# Antibody swaps at the surface of a thioesterase

A lysine projects from one of the target's helices and meets a glutamate and an aspartate of the starting antibody. The target is a thioesterase family protein from *Geomonas* sp., possibly a single domain of it, and the binder is an Fv made of VH and VL. All structures and outcomes here are model predictions, and experiments might show otherwise.

Target: LSVADMHNAGIIFPVVSIHINYRAPARLDDLLEVETTIVEVRNSAFVAGQRVIRKEDGKLLVEAKVTLACVGEGMKARRLPPELKDLLTSELPTTW

Starting Fv: VH: EVQLQESGPSLVKPSQTLSLTCSVTGDPNTRKEMSWIRKFPGNKLEYMGYIDYNGDTDYHPSLKSRISITRDTSKNQYYLQLNSVTTEDTATYYCARTSGDYWGQGTSVTVSS VL: DIVLTQSPATLSVTPGDSVSLSCRASQSVEFPLHWYQQKSHESPRLLIKYASTLESGIPSRFSGSGSGTDFTLSINSVETEDFGMYFCQQLYDPPYTFGGGTKLEIK

Predicted complex (target, then binder):
């Protein structure tokens, strides 16, 4: 199950909310690394955590939680297909 | 390799509670959404419900008053409890990943006096 | 509940024939419609997921098509190992209901 397969089937994932903290400014010509993790999986949405880090010194510049909704025909919310739900939950950090 | 195996009694008396266990081996991810399905005499499949990674459940409305699906993630086991059974609950019971890629071999349950 | 109606109930064919099995939904299920094969004394085996995606390890003579309410499983050149029951399942909205099945049998 790929993004292209879901897109061809008419499923898209609009961002519906962002909670963002600006920790430090980036400077011209900084090399930046974006880390993306899955933080939460719901029936019709999931939450990604994103961190923007300056490669030179490892400094955290931005961190955010981004909620993406699963949307199908007619721009209506729909449930995550079970296979995708399982894939996303497999990316959750372990609490063990 | 992922394997699912149902276990439990093969005979249950009417009005009693049917209790089944699904044991999962070979799957390091204990957070998969799991479903229970049953097959009646006459080759009709009925979806019973699921339990997701959070422990949240969704049950077929016709069973909601007497079904319970639970789990023990430390044992990678899933449980079906069906209360107040009648002969109409006679079926082969399966556990399966909700995505449908892995099924247990099924366990035959007869409800009879 | 979304009702899935499979037809025909029984389909008798000779090996080598090509066949199509129908699954119709009482309302649109978009595309999460899966097809399963179940032989005597075995558990269901996933053949096609999401209406048209062939599951890994399934022979290419199996294919699926359709969306919305009308779905088809096609078997090109039936082999003796293909005889058994075929079920569709919708995974659009819980309860994730199954169709009544089509029996594929040797003529």
């Amino acid at each position: 199950l790929s993004v292209a397969d879901m897109h061809n089937a008419g499923i898209i994932f609009p961002v519906v909310s962002i909670h963002i903290n600006y920790r430090a400014p980036a400077r011209l010509d900084d090399l930046l690394e974006v880390e993306t993790t899955i933080v939460e999986v719901r029936n019709s949405a999931f939450v990604a955590g994103q961190r923007v880090i300056r490669k030179e010194d490892g400094k955290l510049l931005v961190e955010a939680k981004v909620t993406l909704a699963c949307v199908g025909e007619g721009m209506k919310a729909r449930r995550l297909p079970p296979e995708l739900k399982d894939l996303l939950t497999s990316e959750l950090p372990t609490t063990w | 390799e992922v394997q699912l195996q149902e276990s439990g009694p093969s005979l249950v008396k009417p009005s009693q509670t049917l209790s089944l266990t699904c044991s999962v081996t070979g799957d390091p991810n204990t957070r998969k959404e799991m479903s229970w399905i049953r097959k009646f005499p006459g080759n009709k499949l009925e979806y019973m419900g699921y339990i997701d990674y959070n422990g949240d459940t969704d049950y077929h409305p016709s069973l909601k008053s007497r079904i319970s699906i639970t789990r023990d993630t430390s044992k990678n086991q899933y449980y079906l409890q069906l209360n107040s059974v009648t002969t109409e609950d006679t079926a082969t019971y399966y556990c399966a990943r909700t995505s449908g890629d892995y099924w247990g071999q099924g366990t035959s349950v007869t409800v009879s006096s | 509940d979304i009702v899935l109606t499979q037809s025909p109930a029984t389909l008798s064919v000779t090996p080598g024939d090509s066949v199509s099995l129908s699954c119709r939904a009482s309302q649109s299920v978009e595309f999460p419609l899966h097809w399963y094969q179940q032989k005597s004394h075995e558990s269901p085996r996933l053949l096609i997921k999401y209406a048209s995606t062939l599951e890994s390890g399934i022979p290419s003579r199996f294919s699926g098509s359709g969306s919305g309410t009308d779905f088809t499983l096609s078997i090109n050149s039936v082999e003796t190992e293909d005889f058994g029951m075929y079920f569709c399942q919708q995974l659009y909205d819980p309860p994730y209901t199954f169709g009544g099945g089509t029996k594929l049998e040797i003529k």

Numbering is sequential along each chain. Binder residues are marked VH or VL, and unmarked residues belong to the target. The lysine is Lys85, and its partners are VH Glu33 and VH Asp52. Each trial is compared with the working design, the best so far.

## 1. VL Asp93→Trp

This CDR-L3 aspartate only grazes Arg79. With tryptophan in its place, computed binding goes down. The indole rests against Arg79, but VH Arg31 loses its backbone hydrogen bonds to Leu92 and Pro93. The added packing may not repay the loss of a negative charge near an arginine.

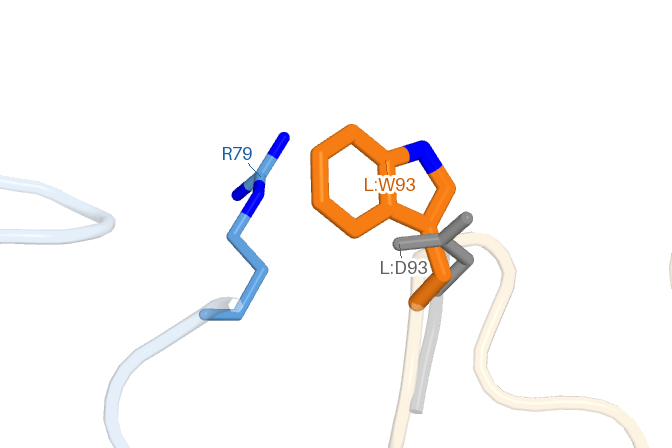
VL Asp93→Trp beside Arg79, with the old side chain gray, the new one orange and target residues blue. Throughout, dashed lines are the polar contacts of just the one model drawn; some don't hold up in repeat predictions, and the text doesn't count them.

## 2. VH Arg31→Met + VH Thr98→Leu

In CDR-H1, VH Arg31 lies against Leu92 and hydrogen-bonds to the backbone there and at Pro93. In CDR-H3, VH Thr98 contacts Pro82. The modelled interface deteriorates sharply, leaving no reliable binding position. Methionine cannot donate arginine's hydrogen bonds, and leucine may crowd Pro82, but the effects cannot be separated.

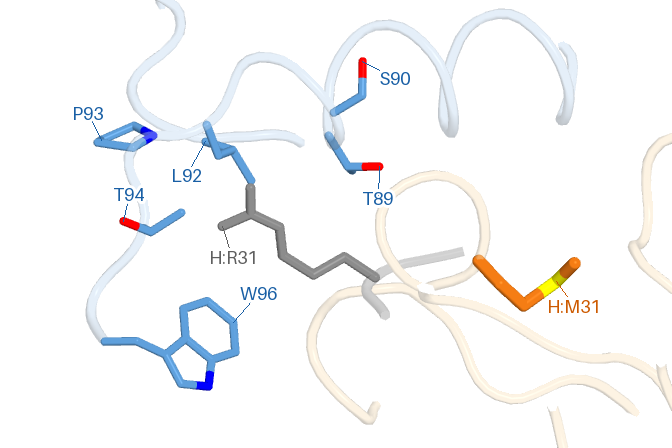
VH Arg31→Met, laid onto the earlier design's pose, near Thr89, Leu92, Pro93 and Trp96.

## 3. VL Asp93→Lys

The aspartate at the edge of Arg79 now becomes a base. Computed binding goes down steeply, and the Fv cannot be placed with confidence. Repulsion from Arg79 is plausible. Since tryptophan also loses ground, the acid probably contributes more than its faint contact suggests.

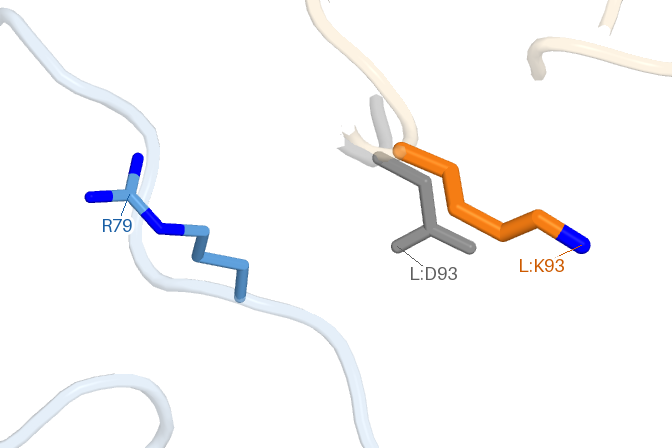
VL Asp93→Lys near Arg79.

## 4. VL Tyr92→Phe

This swap removes the hydroxyl from a CDR-L3 tyrosine that brushes Arg78 and Arg79. The modelled interface deteriorates severely, and no dependable pose emerges. The hydroxyl may suit these polar surroundings or steady the loop, though the contacts do not explain so large an effect.

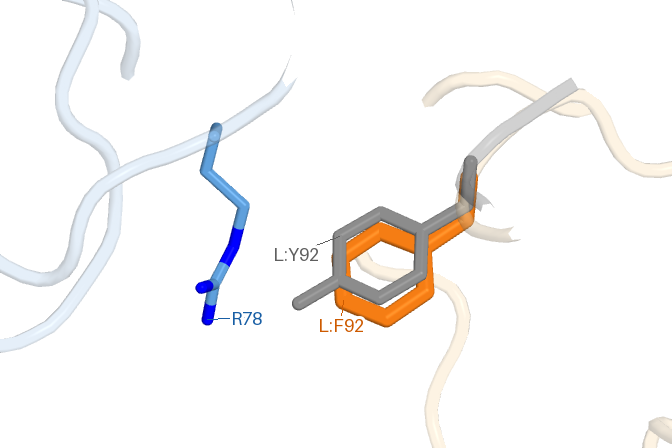
VL Tyr92→Phe next to Arg78.

## 5. VL Tyr96→Phe

Another CDR-L3 tyrosine sits loosely by Arg79 and Pro82. Computed binding is essentially unchanged, and the working design stays. Phenylalanine packs against both residues, while Arg79 trades a hydrogen bond with VH Tyr50 for a salt bridge with VH Glu33. This hydroxyl appears dispensable.

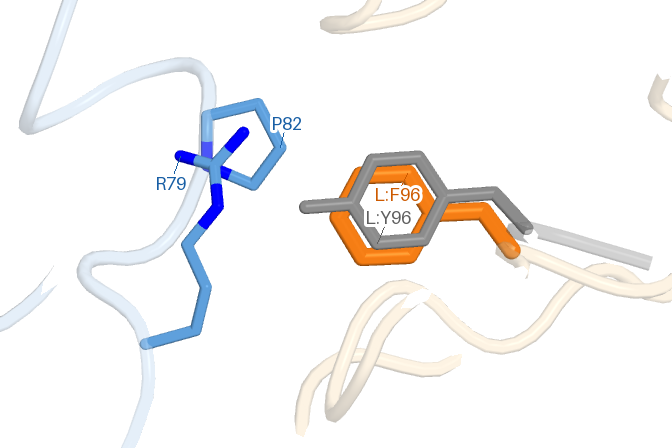
VL Tyr96→Phe with Arg79 and Pro82.

## 6. VL Glu30→Tyr

In CDR-L1, VL Glu30 forms a salt bridge with Arg78 and a hydrogen bond to the backbone of Glu73, although it also lies close to that residue's like charge. Tyrosine sends computed binding far down, with no trustworthy pose. The attraction to Arg78 probably outweighs any repulsion from Glu73.

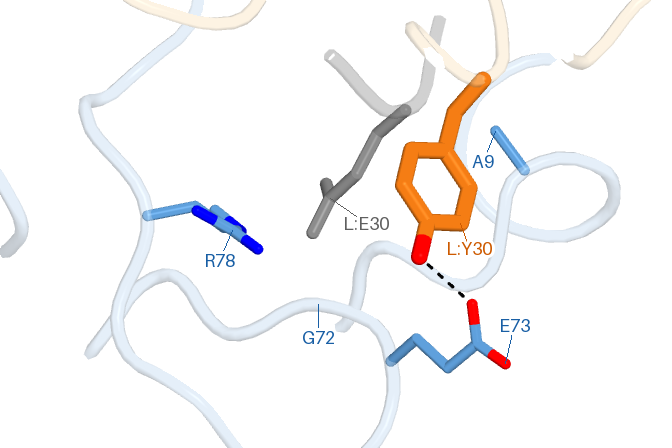
VL Glu30→Tyr among Ala9, Gly72, Glu73 and Arg78.

## 7. VH Tyr53→Leu

The ring of this CDR-H2 tyrosine lies against Val41, Thr89 and Leu92, and the residue hydrogen-bonds to the Val41 backbone. After the swap the modelled interface deteriorates greatly, and the placement becomes uncertain. Leucine is hydrophobic but shorter and lacks a hydroxyl, so it probably neither spans the patch nor keeps the bond.

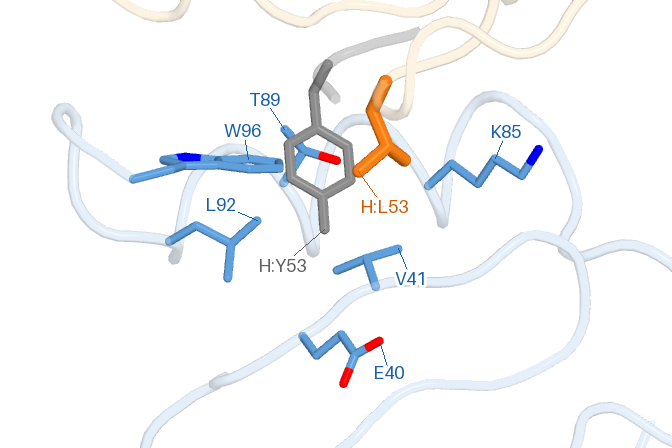
VH Tyr53→Leu near Val41, Lys85, Thr89 and Leu92.

## 8. VL Pro32→Asp

This CDR-L1 proline makes only marginal contact with Arg78. The modelled interface improves, and the variant becomes the working design. Aspartate forms a salt bridge with Arg78, joining VL Glu30, and this charge pairing is the likely source of the gain. Elsewhere, VL Glu30 gains contact with Gly72 and VL Tyr96 with Pro82, while VL Tyr50 gives up a hydrogen bond to Glu83.

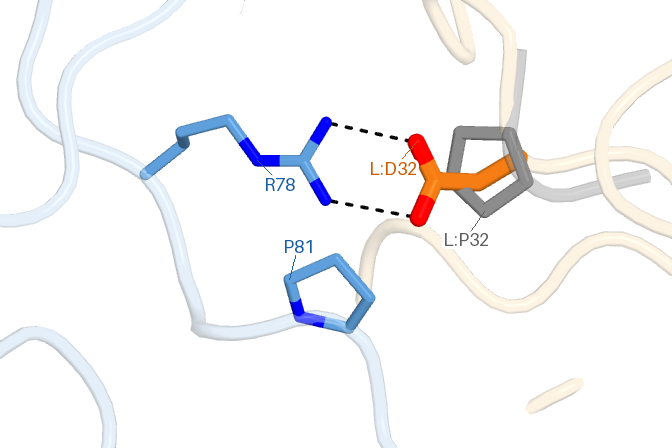
VL Pro32→Asp with Arg78 and Pro81.

## 9. VH Arg31→Lys + VL Glu30→Tyr

VH Arg31 now only skims Thr89 and Leu92, while VL Glu30 still engages Gly72, Glu73 and Arg78. Together the swaps bring computed binding down. Lysine finds no steady contact, and tyrosine keeps only packing against Glu73. The lost salt bridge is a likely cause, perhaps cushioned this time by VL Asp32, but this trial alone cannot assign the effect.

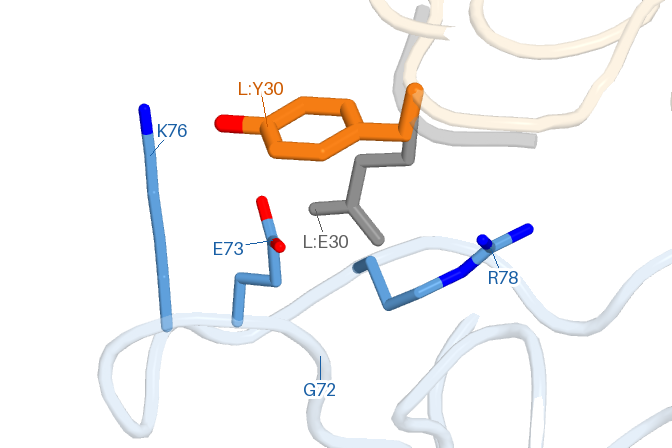
VL Glu30→Tyr near Gly72, Glu73, Lys76 and Arg78.

## 10. VH Arg31→Lys

The same arginine, lightly touching Thr89 and Leu92, is swapped by itself. Computed binding holds about level, and the swap is not kept. Lysine grazes those residues and Pro93. Another long, basic side chain seems adequate here, which points to VL Glu30→Tyr as the cost in trial 9.

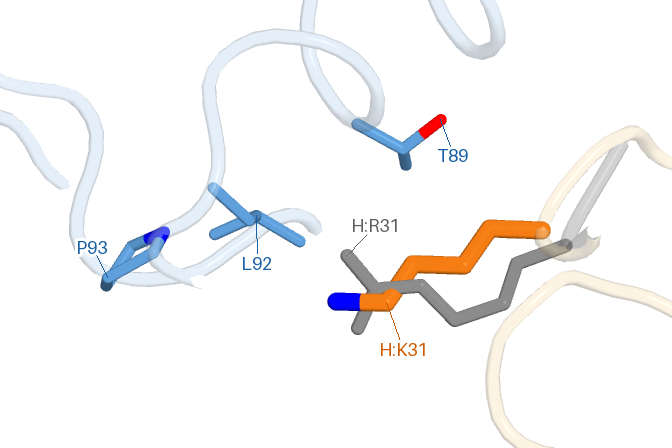
VH Arg31→Lys beside Thr89, Leu92 and Pro93.

## 11. VH Met34→Trp + VL Phe31→Ile

VH Met34, in CDR-H1, has no steady target contact, whereas VL Phe31, in CDR-L1, rests on Ala9 and Ile11. Computed binding goes up, and both swaps enter the working design. Tryptophan likewise makes no steady contact, and isoleucine keeps only Ala9. VH Asn29 gains a hydrogen bond to the Ser90 backbone, and VL Tyr50 bonds to the side chain of Glu83 instead of its backbone. The loops may settle more favorably, but neither swap can be credited alone.

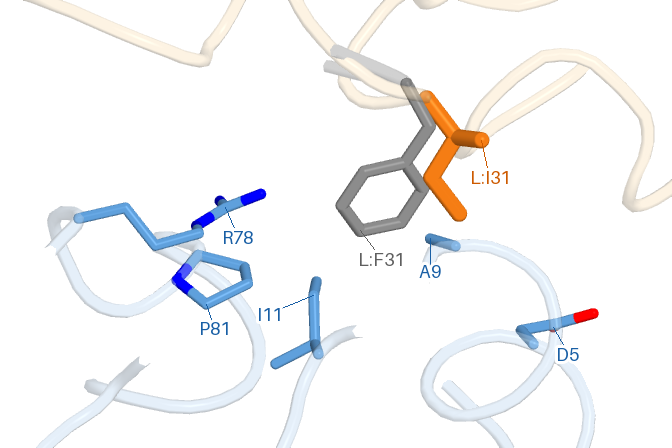
VL Phe31→Ile near Asp5, Ala9, Ile11 and Arg78.

## 12. VH Ser99→Ala

This CDR-H3 serine sits against Glu83. Removing its hydroxyl leaves the modelled interface about as good, and the working design stands. Alanine keeps the contact, although VL Thr53 loses a hydrogen bond to Asp5. A small side chain seems sufficient.

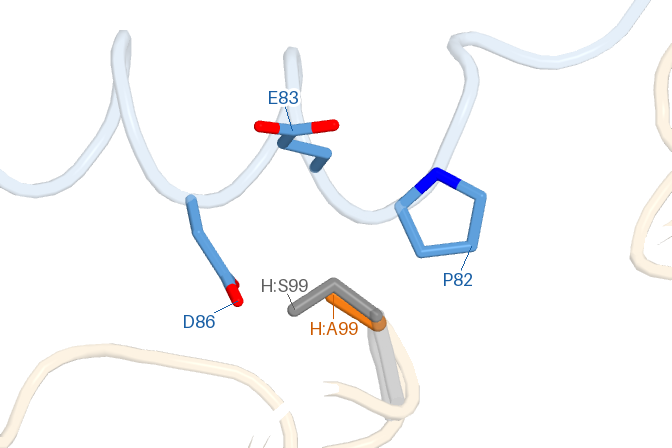
VH Ser99→Ala with Pro82, Glu83 and Asp86.

## 13. VL Leu91→Tyr

In CDR-L3, VL Leu91 packs against Pro82. The swap makes computed binding go down. Tyrosine still meets Pro82, and VH Arg31 even adds packing against Thr89 and Thr94, so the contacts offer no clear explanation. The larger, rigid ring may fit the proline less well.

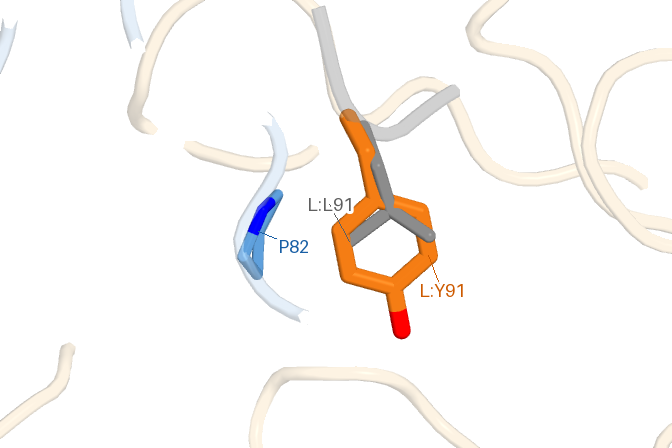
VL Leu91→Tyr against Pro82.

## 14. VL Tyr50→Leu

This CDR-L2 tyrosine touches Leu1, Pro81 and Glu83 and hydrogen-bonds to the last. Computed binding shows little change, and tyrosine is retained. Leucine reaches only Leu1, while the framework residue VL Lys49 gains packing against Glu83, perhaps compensating. A well-connected residue can still be replaceable.

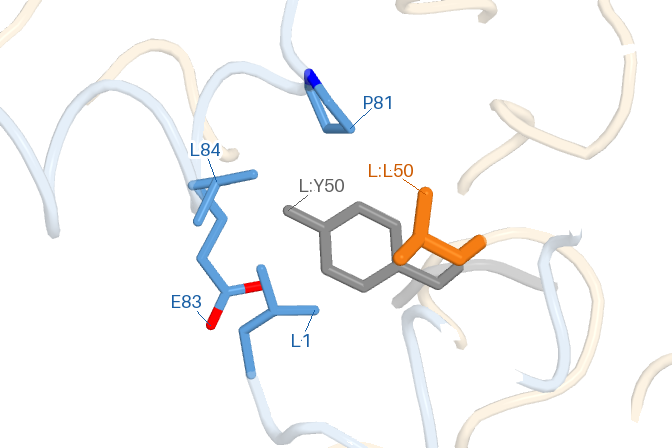
VL Tyr50→Leu among Leu1, Pro81, Glu83 and Leu84.

## 15. VH Lys32→Asn

This CDR-H1 lysine lies against Asp86 without forming a salt bridge. The modelled interface neither improves nor deteriorates appreciably, so the swap is set aside. Asparagine preserves the contact, suggesting that the charge matters little. Elsewhere, new packing at Thr89 and Ile11 accompanies lost hydrogen bonds to Ser90 and Asp5.

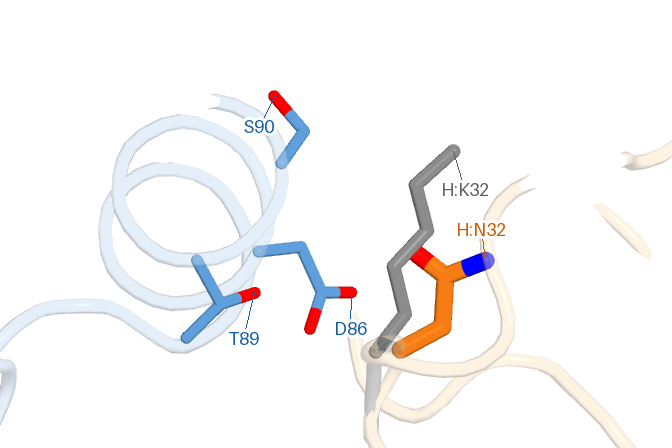
VH Lys32→Asn near Asp86, Thr89 and Ser90.

## 16. VH Arg31→Ile + VH Lys32→Asn

In the working design, VH Arg31 packs against Leu92 and Trp96 and makes backbone hydrogen bonds with Thr89 and Pro93. VH Lys32 contacts Asp86. With both replaced, computed binding goes down a long way. Asparagine still meets Asp86, but isoleucine merely brushes Thr89, and VH Asn29 loses its bond to Ser90. Because asparagine alone is tolerated, isoleucine is the likelier cause: short, branched and nonpolar, it lacks the reach and hydrogen-bond donors of arginine or lysine.

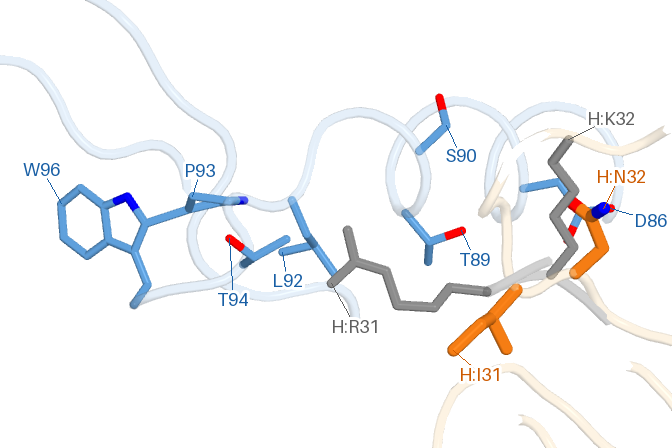
VH Arg31→Ile + VH Lys32→Asn near Asp86, Thr89, Leu92, Pro93 and Trp96.

## 17. VL Leu91→Ala

The leucine against Pro82 is trimmed to a methyl group. The modelled interface deteriorates dramatically. Alanine still touches Pro82 but probably leaves space unfilled. Taken with the tyrosine result, this suggests a need for a medium-sized hydrophobic side chain.

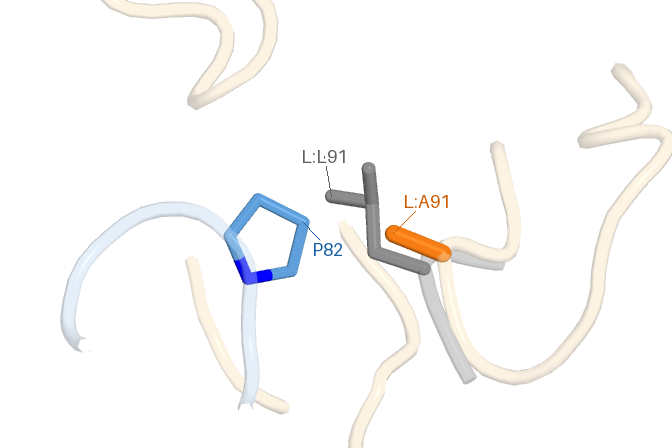
VL Leu91→Ala against Pro82.

## 18. VL Tyr92→Trp

VL Tyr92 now packs against Arg78. With tryptophan there, computed binding goes down. The indole maintains that contact, but VL Glu30 loses Gly72, VL Tyr50 loses Leu1, and VL Thr53 loses Asp5. Its bulk may shift VL. As phenylalanine also fares badly, tyrosine's combination of size and hydroxyl seems to matter.

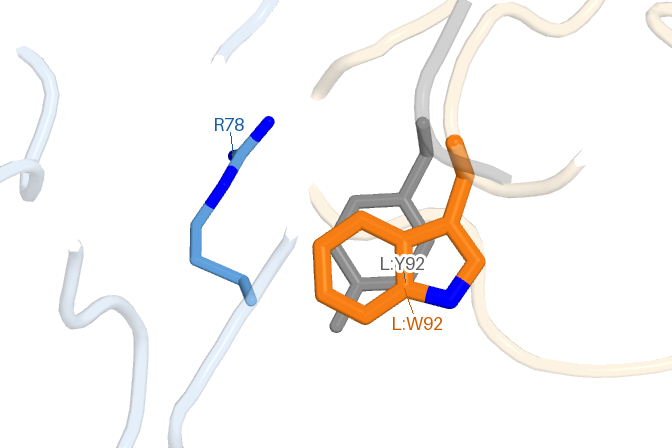
VL Tyr92→Trp next to Arg78.

## The resulting design

The best design is that of trial 11, carrying VH Met34→Trp + VL Phe31→Ile + VL Pro32→Asp. Its computed binding is far above that of the starting Fv, and its predicted interface is moderately confident.

Final Fv: VH: EVQLQESGPSLVKPSQTLSLTCSVTGDPNTRKEWSWIRKFPGNKLEYMGYIDYNGDTDYHPSLKSRISITRDTSKNQYYLQLNSVTTEDTATYYCARTSGDYWGQGTSVTVSS VL: DIVLTQSPATLSVTPGDSVSLSCRASQSVEIDLHWYQQKSHESPRLLIKYASTLESGIPSRFSGSGSGTDFTLSINSVETEDFGMYFCQQLYDPPYTFGGGTKLEIK

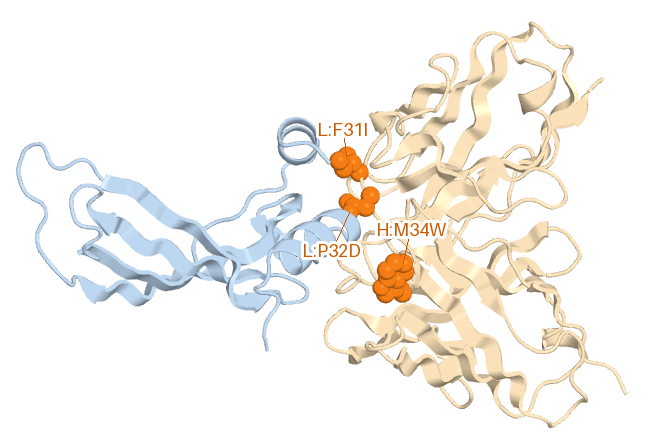
The whole final complex, with the target pale blue, the binder pale orange and side chains that differ from the start as orange spheres.

## What this target wants from a binder

The predictions favor acids around Arg78 and Arg79: glutamate at VL 30 and aspartate at VL 32 and VL 93, with tyrosine at VL 92. They favor leucine at VL 91 against Pro82, tyrosine at VH 53 across Val41, Thr89 and Leu92, and a long, basic side chain at VH 31 near Leu92 and Pro93. VH Trp34 and VL Ile31 are supported only as a pair. The salt bridges from VH Glu33 and VH Asp52 to Lys85 remain in the final model, though no swap tests them.

VH 32, VH 99, VL 50 and VL 96 each tolerate the one alternative tried. The predictions argue against removing or reversing negative charge near the target's arginines, resizing VL Leu91, exchanging VL Tyr92 for another aromatic, and placing shorter aliphatic side chains at VH 31 or VH 53.